# Editing a minibinder against a MOSC domain-containing protein

The surface covered by the binder is rich in arginine and built mostly from loops, with contributions from helices and a strand. It belongs to a MOSC domain-containing protein from Sphingomonadaceae, shown here as a sequence that may be a single domain. The binder is a helical minibinder of 63 residues. All structures and binding effects described here are computed, and none is measured.

Target: MGTGRLIGIARRQRPRAPMEELRSVAVTAAAGVHGDFRGAVRPGKRPRRQVSLMEIESWRAALGELEVCGGLFGFEEPPWHARRANLLVEGLRFPRETGYVLAIGNTLRIAVTMECDPCSRMEEVAQGLKGALLPDWRGGVLGTVLDDGDIALGDEIRIER

Starting binder: GEEEERENYREFFLEYLENHPDGPDYEDFKQALIQDMNIDPEDEEEIKELFKEYLAFRRYLQQ

This is the structural model for those sequences.
Amino acid sequence: MGTGRLIGIARRQRPRAPMEELRSVAVTAAAGVHGDFRGAVRPGKRPRRQVSLMEIESWRAALGELEVCGGLFGFEEPPWHARRANLLVEGLRFPRETGYVLAIGNTLRIAVTMECDPCSRMEEVAQGLKGALLPDWRGGVLGTVLDDGDIALGDEIRIER
Amino acid sequence: GEEEERENYREFFLEYLENHPDGPDYEDFKQALIQDMNIDPEDEEEIKELFKEYLAFRRYLQQ
């Protein structure tokens, strides 16, 4: 069980808005990643996917299978936030299960609730990308905010049980 | 609020329609909802109702 690093933060203001990368952001139980439309708690509904997280190793593995790296495709390699994930993590392998907690920085804690399955939107990014993201939870995980926190690039991330 | 939520679903429907002109697959629509909207995947009644709303939205725009 190791410690990873937060190396990407992104949000999207509305369904058709472009992803915006950030150096830091507030993340709260009321709103998820601040400025991201997907994180707000809906009245009368259970919040199940306020924050999405992806391993950069999974992103690299998926792109490697599509041969989008290595020069011929590399100049048009899609950015990690084309996955539409909020948080990019390096150096920590998420358990391929639910019910654990990811602790990021000083205070942020996210309960992992489900695998983030890719959908056909990934084919708009690159042909075959949906299929390449399906194995081994490469598409990432979804969670809800247990404890609020401010986070920034470079923060440590670890698993708590 | 409620008005912003309705606008977000409308924007989701428009984006989904633009990328699926030949018609949706229910399972793919469900996965897109879960990925892009804050929908509990276990709330199958809401998901089915949203799919019906999408199909009606699609028909209206294709008239």

Each trial makes one edit to the current lead, initially the starting binder, and is judged against it.

## F to M at position 12

Problem: What happens when methionine replaces this aromatic residue in the binder's first helix?

Solution: F to M at position 12 is predicted to bind about as well, and the current lead stays. F12 rests against target P15 and R121. Methionine is also large and hydrophobic, so it may fill a similar role, but the variant's placement is uncertain.

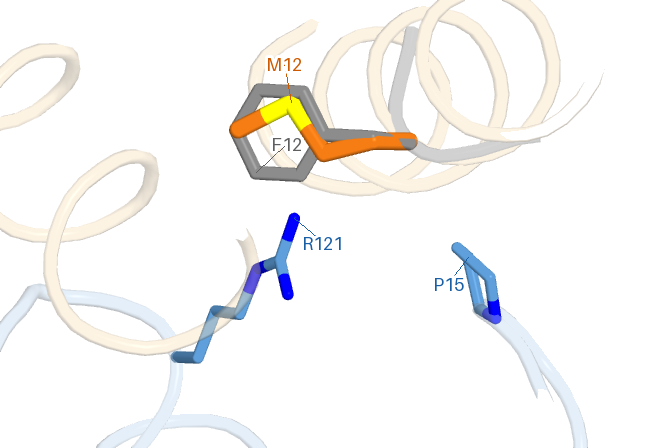
F to M at position 12 near target P15 and R121, with the old side chain gray, the new one orange and target residues blue. In every panel, a dashed line is a polar contact in that particular model; the text counts only contacts that most of the models share.

## E to P at position 42

Problem: How does proline fare in the loop after the binder's second helix?

Solution: E to P at position 42 underperforms in silico and is dropped. E42 forms salt bridges with target R46 and R48, while the variant has no dependable pose. Beyond removing a charge, a proline directly after binder P41 restricts the backbone, which may distort the loop.

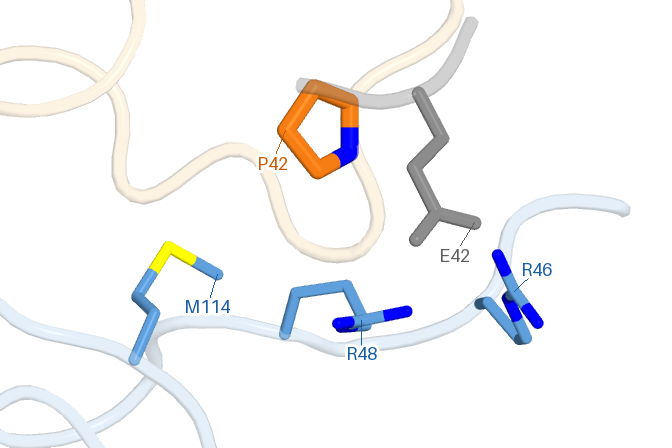
E to P at position 42, with the variant laid onto the earlier pose near target R46, R48 and M114.

## I to P at position 34

Problem: What does proline do late in the second helix?

Solution: I to P at position 34 is predicted to bind worse and is discarded. The backbone of I34 hydrogen-bonds to target R49, and the variant cannot be placed reliably. Losing isoleucine's shape, along with proline's tendency to disrupt helices, may shift that backbone.

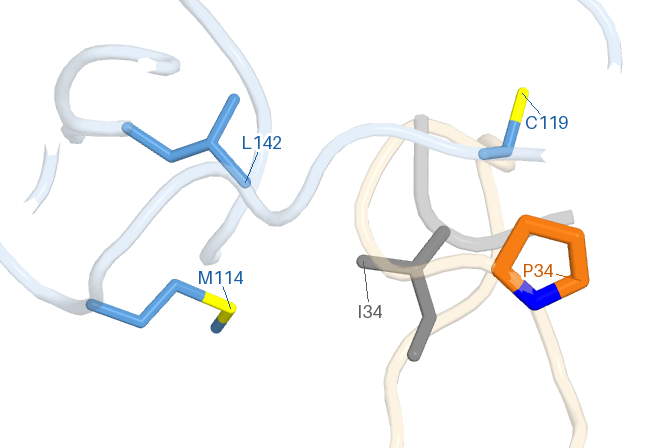
I to P at position 34 near target M114, C119 and L142.

## L to D at position 14

Problem: What follows from an acid at the margin of the first helix's contact surface?

Solution: L to D at position 14 performs about the same in silico, so the current lead stands. L14 only grazes target R16, and D14 makes no lasting contact. The pose shifts: binder E15 trades its salt bridge with target R84 for one with R16, and binder E11 stops packing on P15 and R16. Binder Q35 gains contact with target C119, and binder N38 with the backbone of R49. These changes may offset each other.

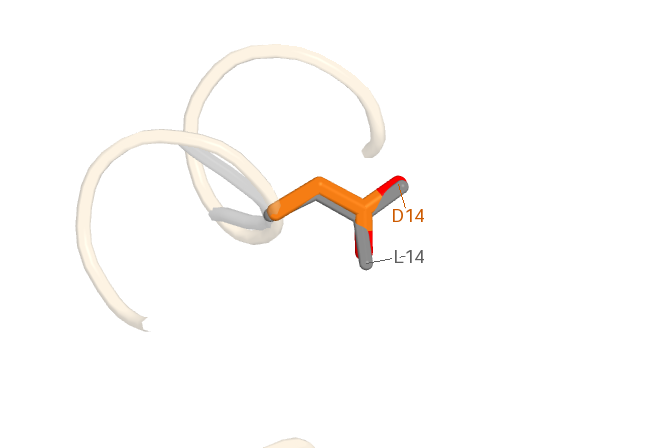
L to D at position 14, with the old binder laid onto the new pose and no target residue close enough to draw.

## D to E at position 36

Problem: Does the length of this acid in the second helix matter?

Solution: D to E at position 36 leaves predicted binding essentially unchanged and is not kept. Both acids form salt bridges with target R12, R84 and R121 and pack against R121. Glutamate also packs against R84, while binder E5 and E11 add contacts with target R42 and R16, respectively. The flexible arginines seem able to accommodate either length.

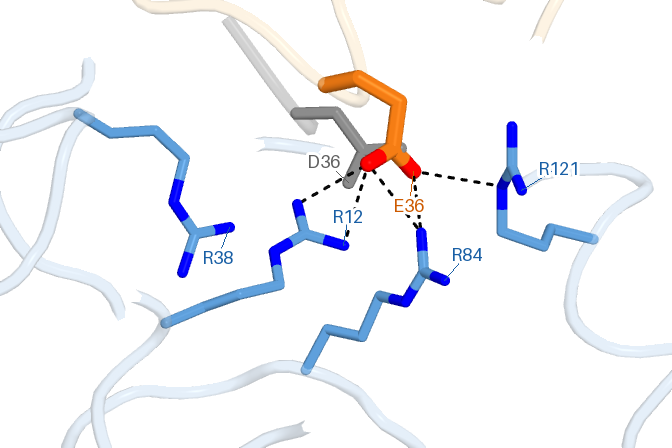
D to E at position 36 among target R12, R38, R84 and R121.

## N to E at position 8

Problem: How does a negative charge fare at this site in the first helix?

Solution: N to E at position 8 underperforms in silico and is set aside. N8 lies against target P15, and no trustworthy pose emerges for E8. Proline offers no complementary charge, so a longer, charged side chain may fit poorly beside it.

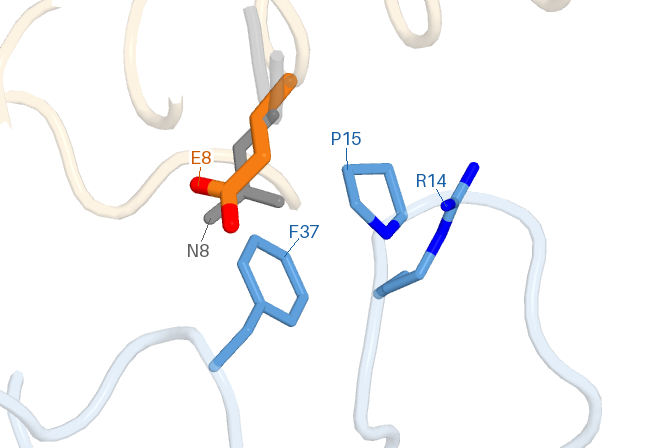
N to E at position 8 near target R14, P15 and F37.

## N to D at position 38

Problem: What happens when an amide in the binder's loop becomes an acid of similar size?

Solution: With N to D at position 38, the binder is predicted to bind worse, and the edit is dropped. N38 packs against target R38 and R42, hydrogen-bonds to the backbone of A40, and uses its own backbone to bond with R42. The variant's pose is unresolved. Aspartate lacks asparagine's side-chain hydrogen-bond donor, which the A40 contact may require.

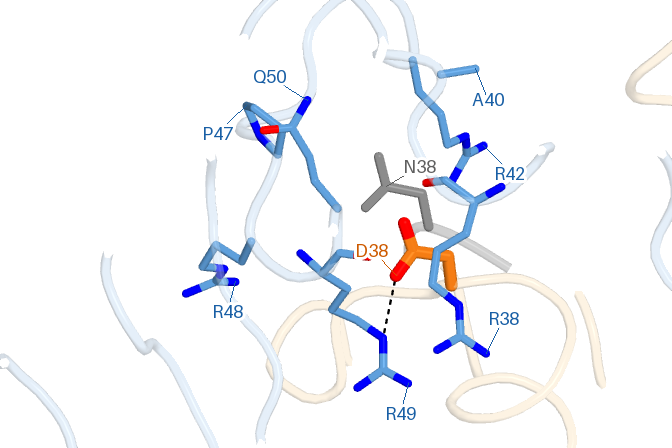
N to D at position 38 near target R38, A40, R42, R48 and R49.

## Y to D at position 9

Problem: What comes of exchanging a ring in the first helix for a short acid?

Solution: Y to D at position 9 comes out roughly level in silico and is not adopted. Y9 merely brushes target R42, so there may be little to lose. The variant's position on the target is doubtful, leaving it unclear whether D9 pairs with that arginine.

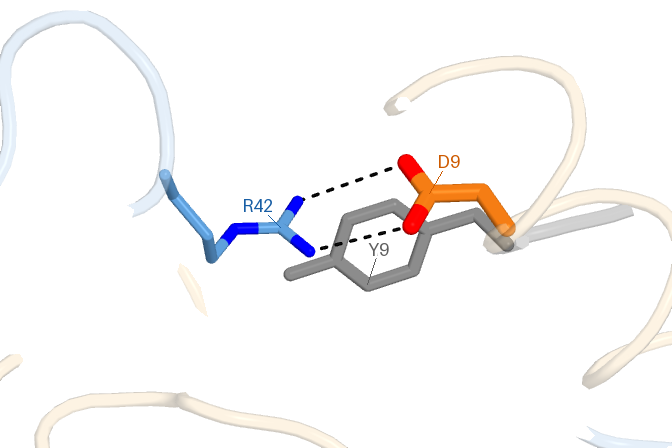
Y to D at position 9 near target R42.

## E to D at position 5

Problem: What does shortening an acid near the binder's N terminus do?

Solution: E to D at position 5 is predicted to bind worse, so E5 remains. It forms a salt bridge with target R42, whereas the variant has no reliable placement. Since the charge is unchanged, aspartate's shorter reach or weaker preference for helices may be responsible.

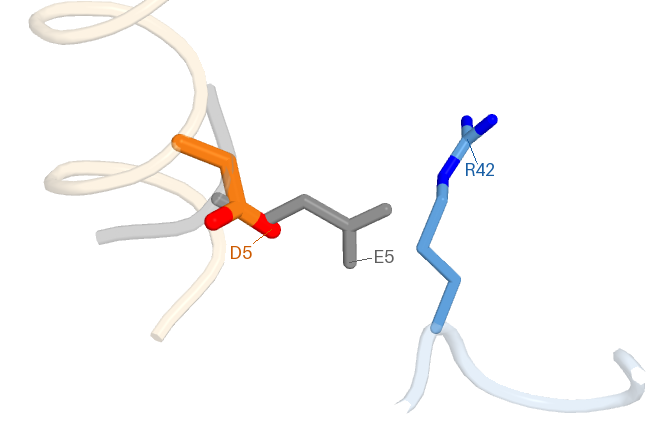
E to D at position 5 near target R42.

## N to L at position 19

Problem: How does a hydrophobic residue fare at the end of the first helix?

Solution: N to L at position 19 outperforms the current lead by a wide margin in silico and is carried forward. N19 touches and hydrogen-bonds to target E124. L19 gives up that bond but packs against both R121 and E124, whose side chains have nonpolar stretches that plausibly suit leucine.

Elsewhere, binder E15 gains a salt bridge with target R12, the backbone of binder Q35 bonds to target R38, and binder P41 meets target R49. The benefit may therefore include better seating of the whole binder.

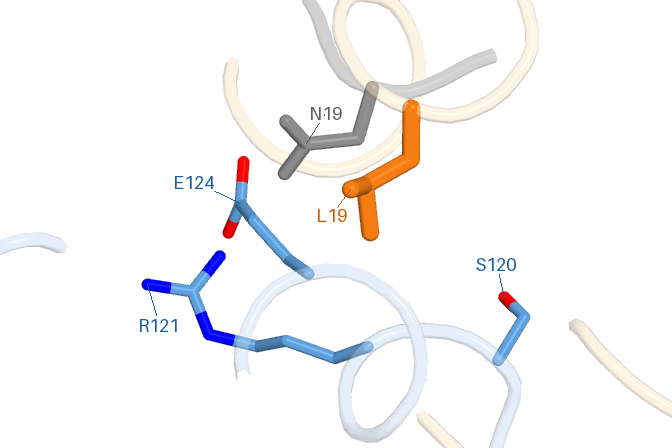
N to L at position 19 beside target S120, R121 and E124.

## E to L at position 42

Problem: What happens when leucine takes this loop position?

Solution: E to L at position 42 is predicted to bind better and joins L19 in the current lead. Before the edit, E42 forms a salt bridge with target R48. L42 packs against that arginine instead, while binder D40 takes up the salt bridge and binder L19 adds contact with target S120. Charge at position 42 thus appears dispensable, suggesting that proline's earlier setback has more to do with its backbone.

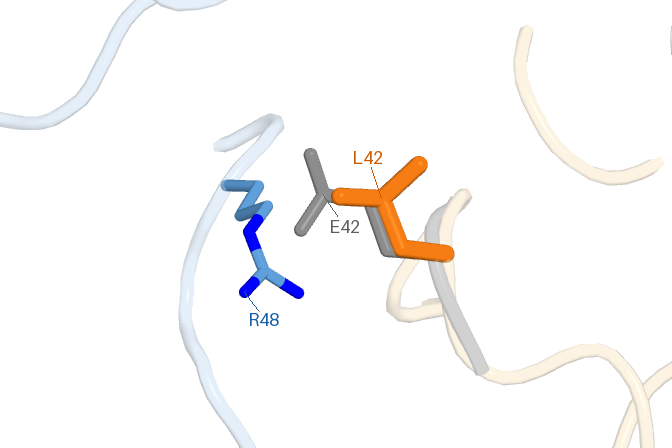
E to L at position 42 beside target R48.

## F to S at position 12

Problem: How does a small polar residue compare with phenylalanine here?

Solution: F to S at position 12 is predicted to bind far worse and is discarded. In the current lead F12 only skims target P15, and the variant cannot be positioned with confidence. So light a contact does not explain the loss. Given the level result with methionine, hydrophobic bulk may matter here, perhaps for the binder's own fold.

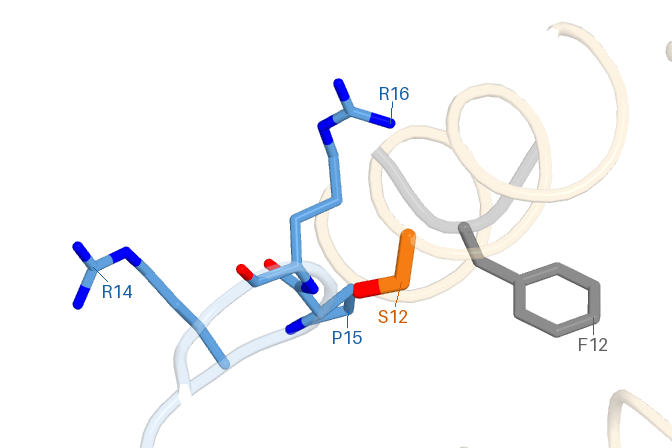
F to S at position 12, with the variant laid onto the earlier pose near target R14, P15 and R16.

## Q to N at position 35

Problem: What does a shorter amide do in the second helix?

Solution: Q to N at position 35 outperforms the current lead in silico and is kept, alongside L19 and L42. Both residues hydrogen-bond to target R83 and, through their own backbone, to R38 and R49. Q35 also bonds to the backbones of R83 and R84 and packs against R84. N35 exchanges these contacts for a bond to the backbone of target D117, and binder D36 stops packing on R84. The shorter amide may simply fit this polar site more comfortably.

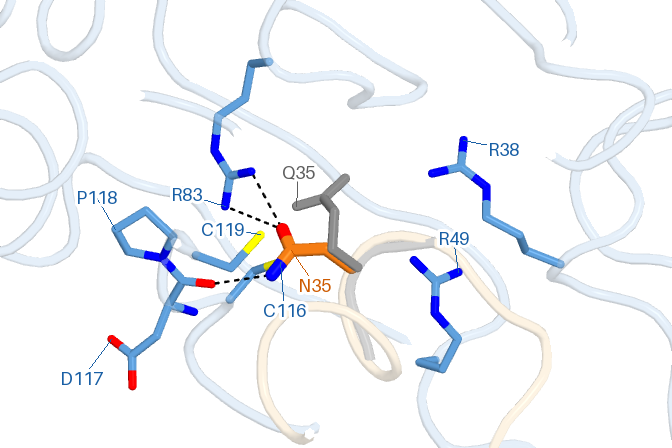
Q to N at position 35 near target R38, R49, R83, D117 and C119.

## D to E at position 36, beside N35

Problem: How does the longer acid behave now that its neighbour has changed?

Solution: D to E at position 36 again makes no clear difference in silico, and D36 stays. Both acids form salt bridges with target R84 and R121, and glutamate adds packing against R84. Charge appears to count for more than length.

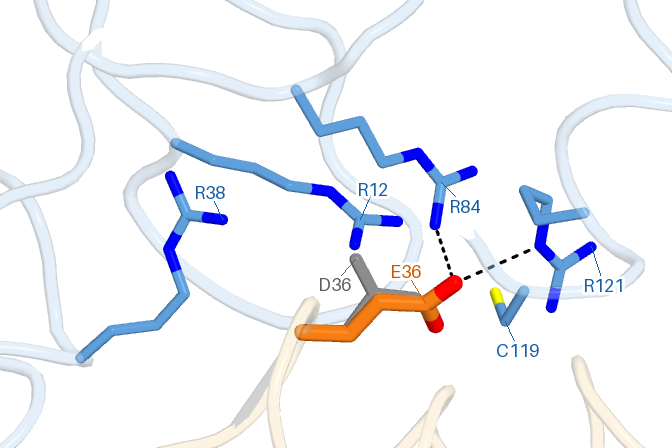
D to E at position 36 near target R12, R38, R84, C119 and R121.

## I to M at position 34

Problem: What happens when a branched hydrophobic side chain becomes an unbranched one?

Solution: I to M at position 34 underperforms severely in silico and is dropped. I34 bonds to target R49 through its backbone, and the variant's pose is uncertain. Methionine could make the same bond, so that contact leaves the loss unexplained. Together with the proline result, this suggests that isoleucine's particular shape matters.

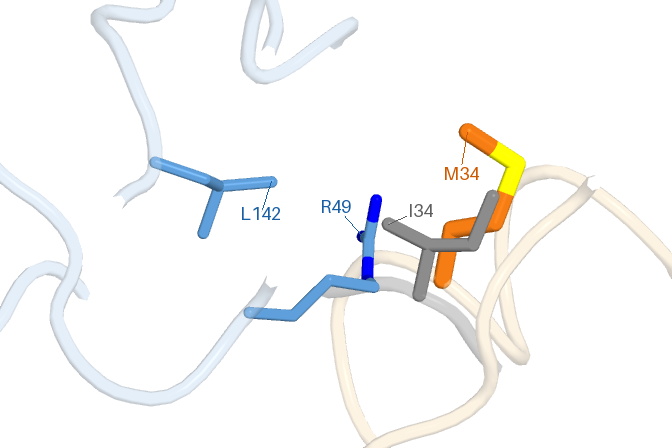
I to M at position 34 near target R49 and L142.

## I to V at position 39

Problem: What does trimming this loop residue by a carbon do?

Solution: I to V at position 39 is predicted to bind about equally well, leaving the current lead in place. Both side chains have only glancing contact with target R42 and R49, which may be why the edit matters little.

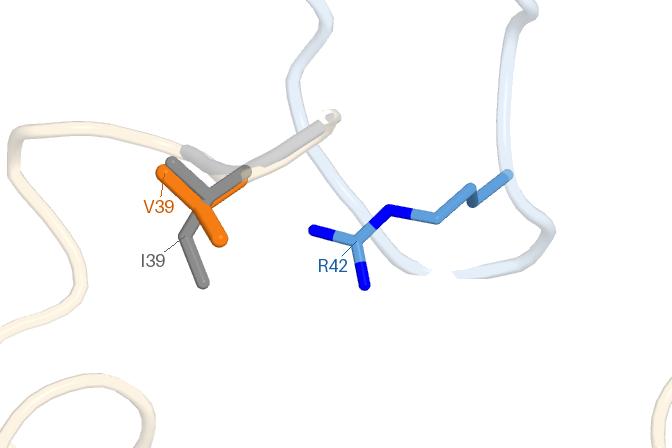
I to V at position 39 near target R42.

## The final design

The best design carries N to L at position 19, Q to N at position 35 and E to L at position 42. It is predicted to bind far better than the starting binder, and its interface is modelled with confidence.

Final binder: GEEEERENYREFFLEYLELHPDGPDYEDFKQALINDMNIDPLDEEEIKELFKEYLAFRRYLQQ

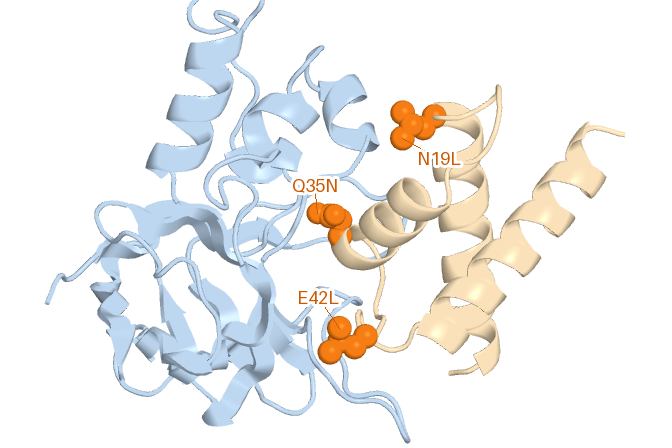
The final complex, with the target pale blue, the binder pale orange and the side chains that differ from the start as orange spheres.

## What this target wants from a binder

The predictions favor well-placed acids against this basic surface. Binder E5 and E46 pair with target R42, E11 and E18 with R16, and E15 with R12, R84 and R121. Binder D28 pairs with target K130, D40 with R48, and D43 and E46 with K45. Of these, only position 5 is tested, and it prefers glutamate to aspartate. Position 36 accepts either acid against R84 and R121.

Charged target residues also offer surfaces for packing, and the predictions favor leucine at binder position 19, against S120, R121 and E124, and at position 42, against R48. They favor asparagine at positions 35 and 38 for hydrogen bonds to the target's backbone, isoleucine at 34, and a large hydrophobic residue at 12. Positions 9, 14 and 39 seem more tolerant, though the evidence at 9 is uncertain.

The edits to avoid, on these predictions, are proline at 34 or 42, methionine at 34, serine at 12, aspartate at 5 or 38, and glutamate at 8. Even on a surface so rich in arginine, added negative charge brings no automatic gain in predicted binding.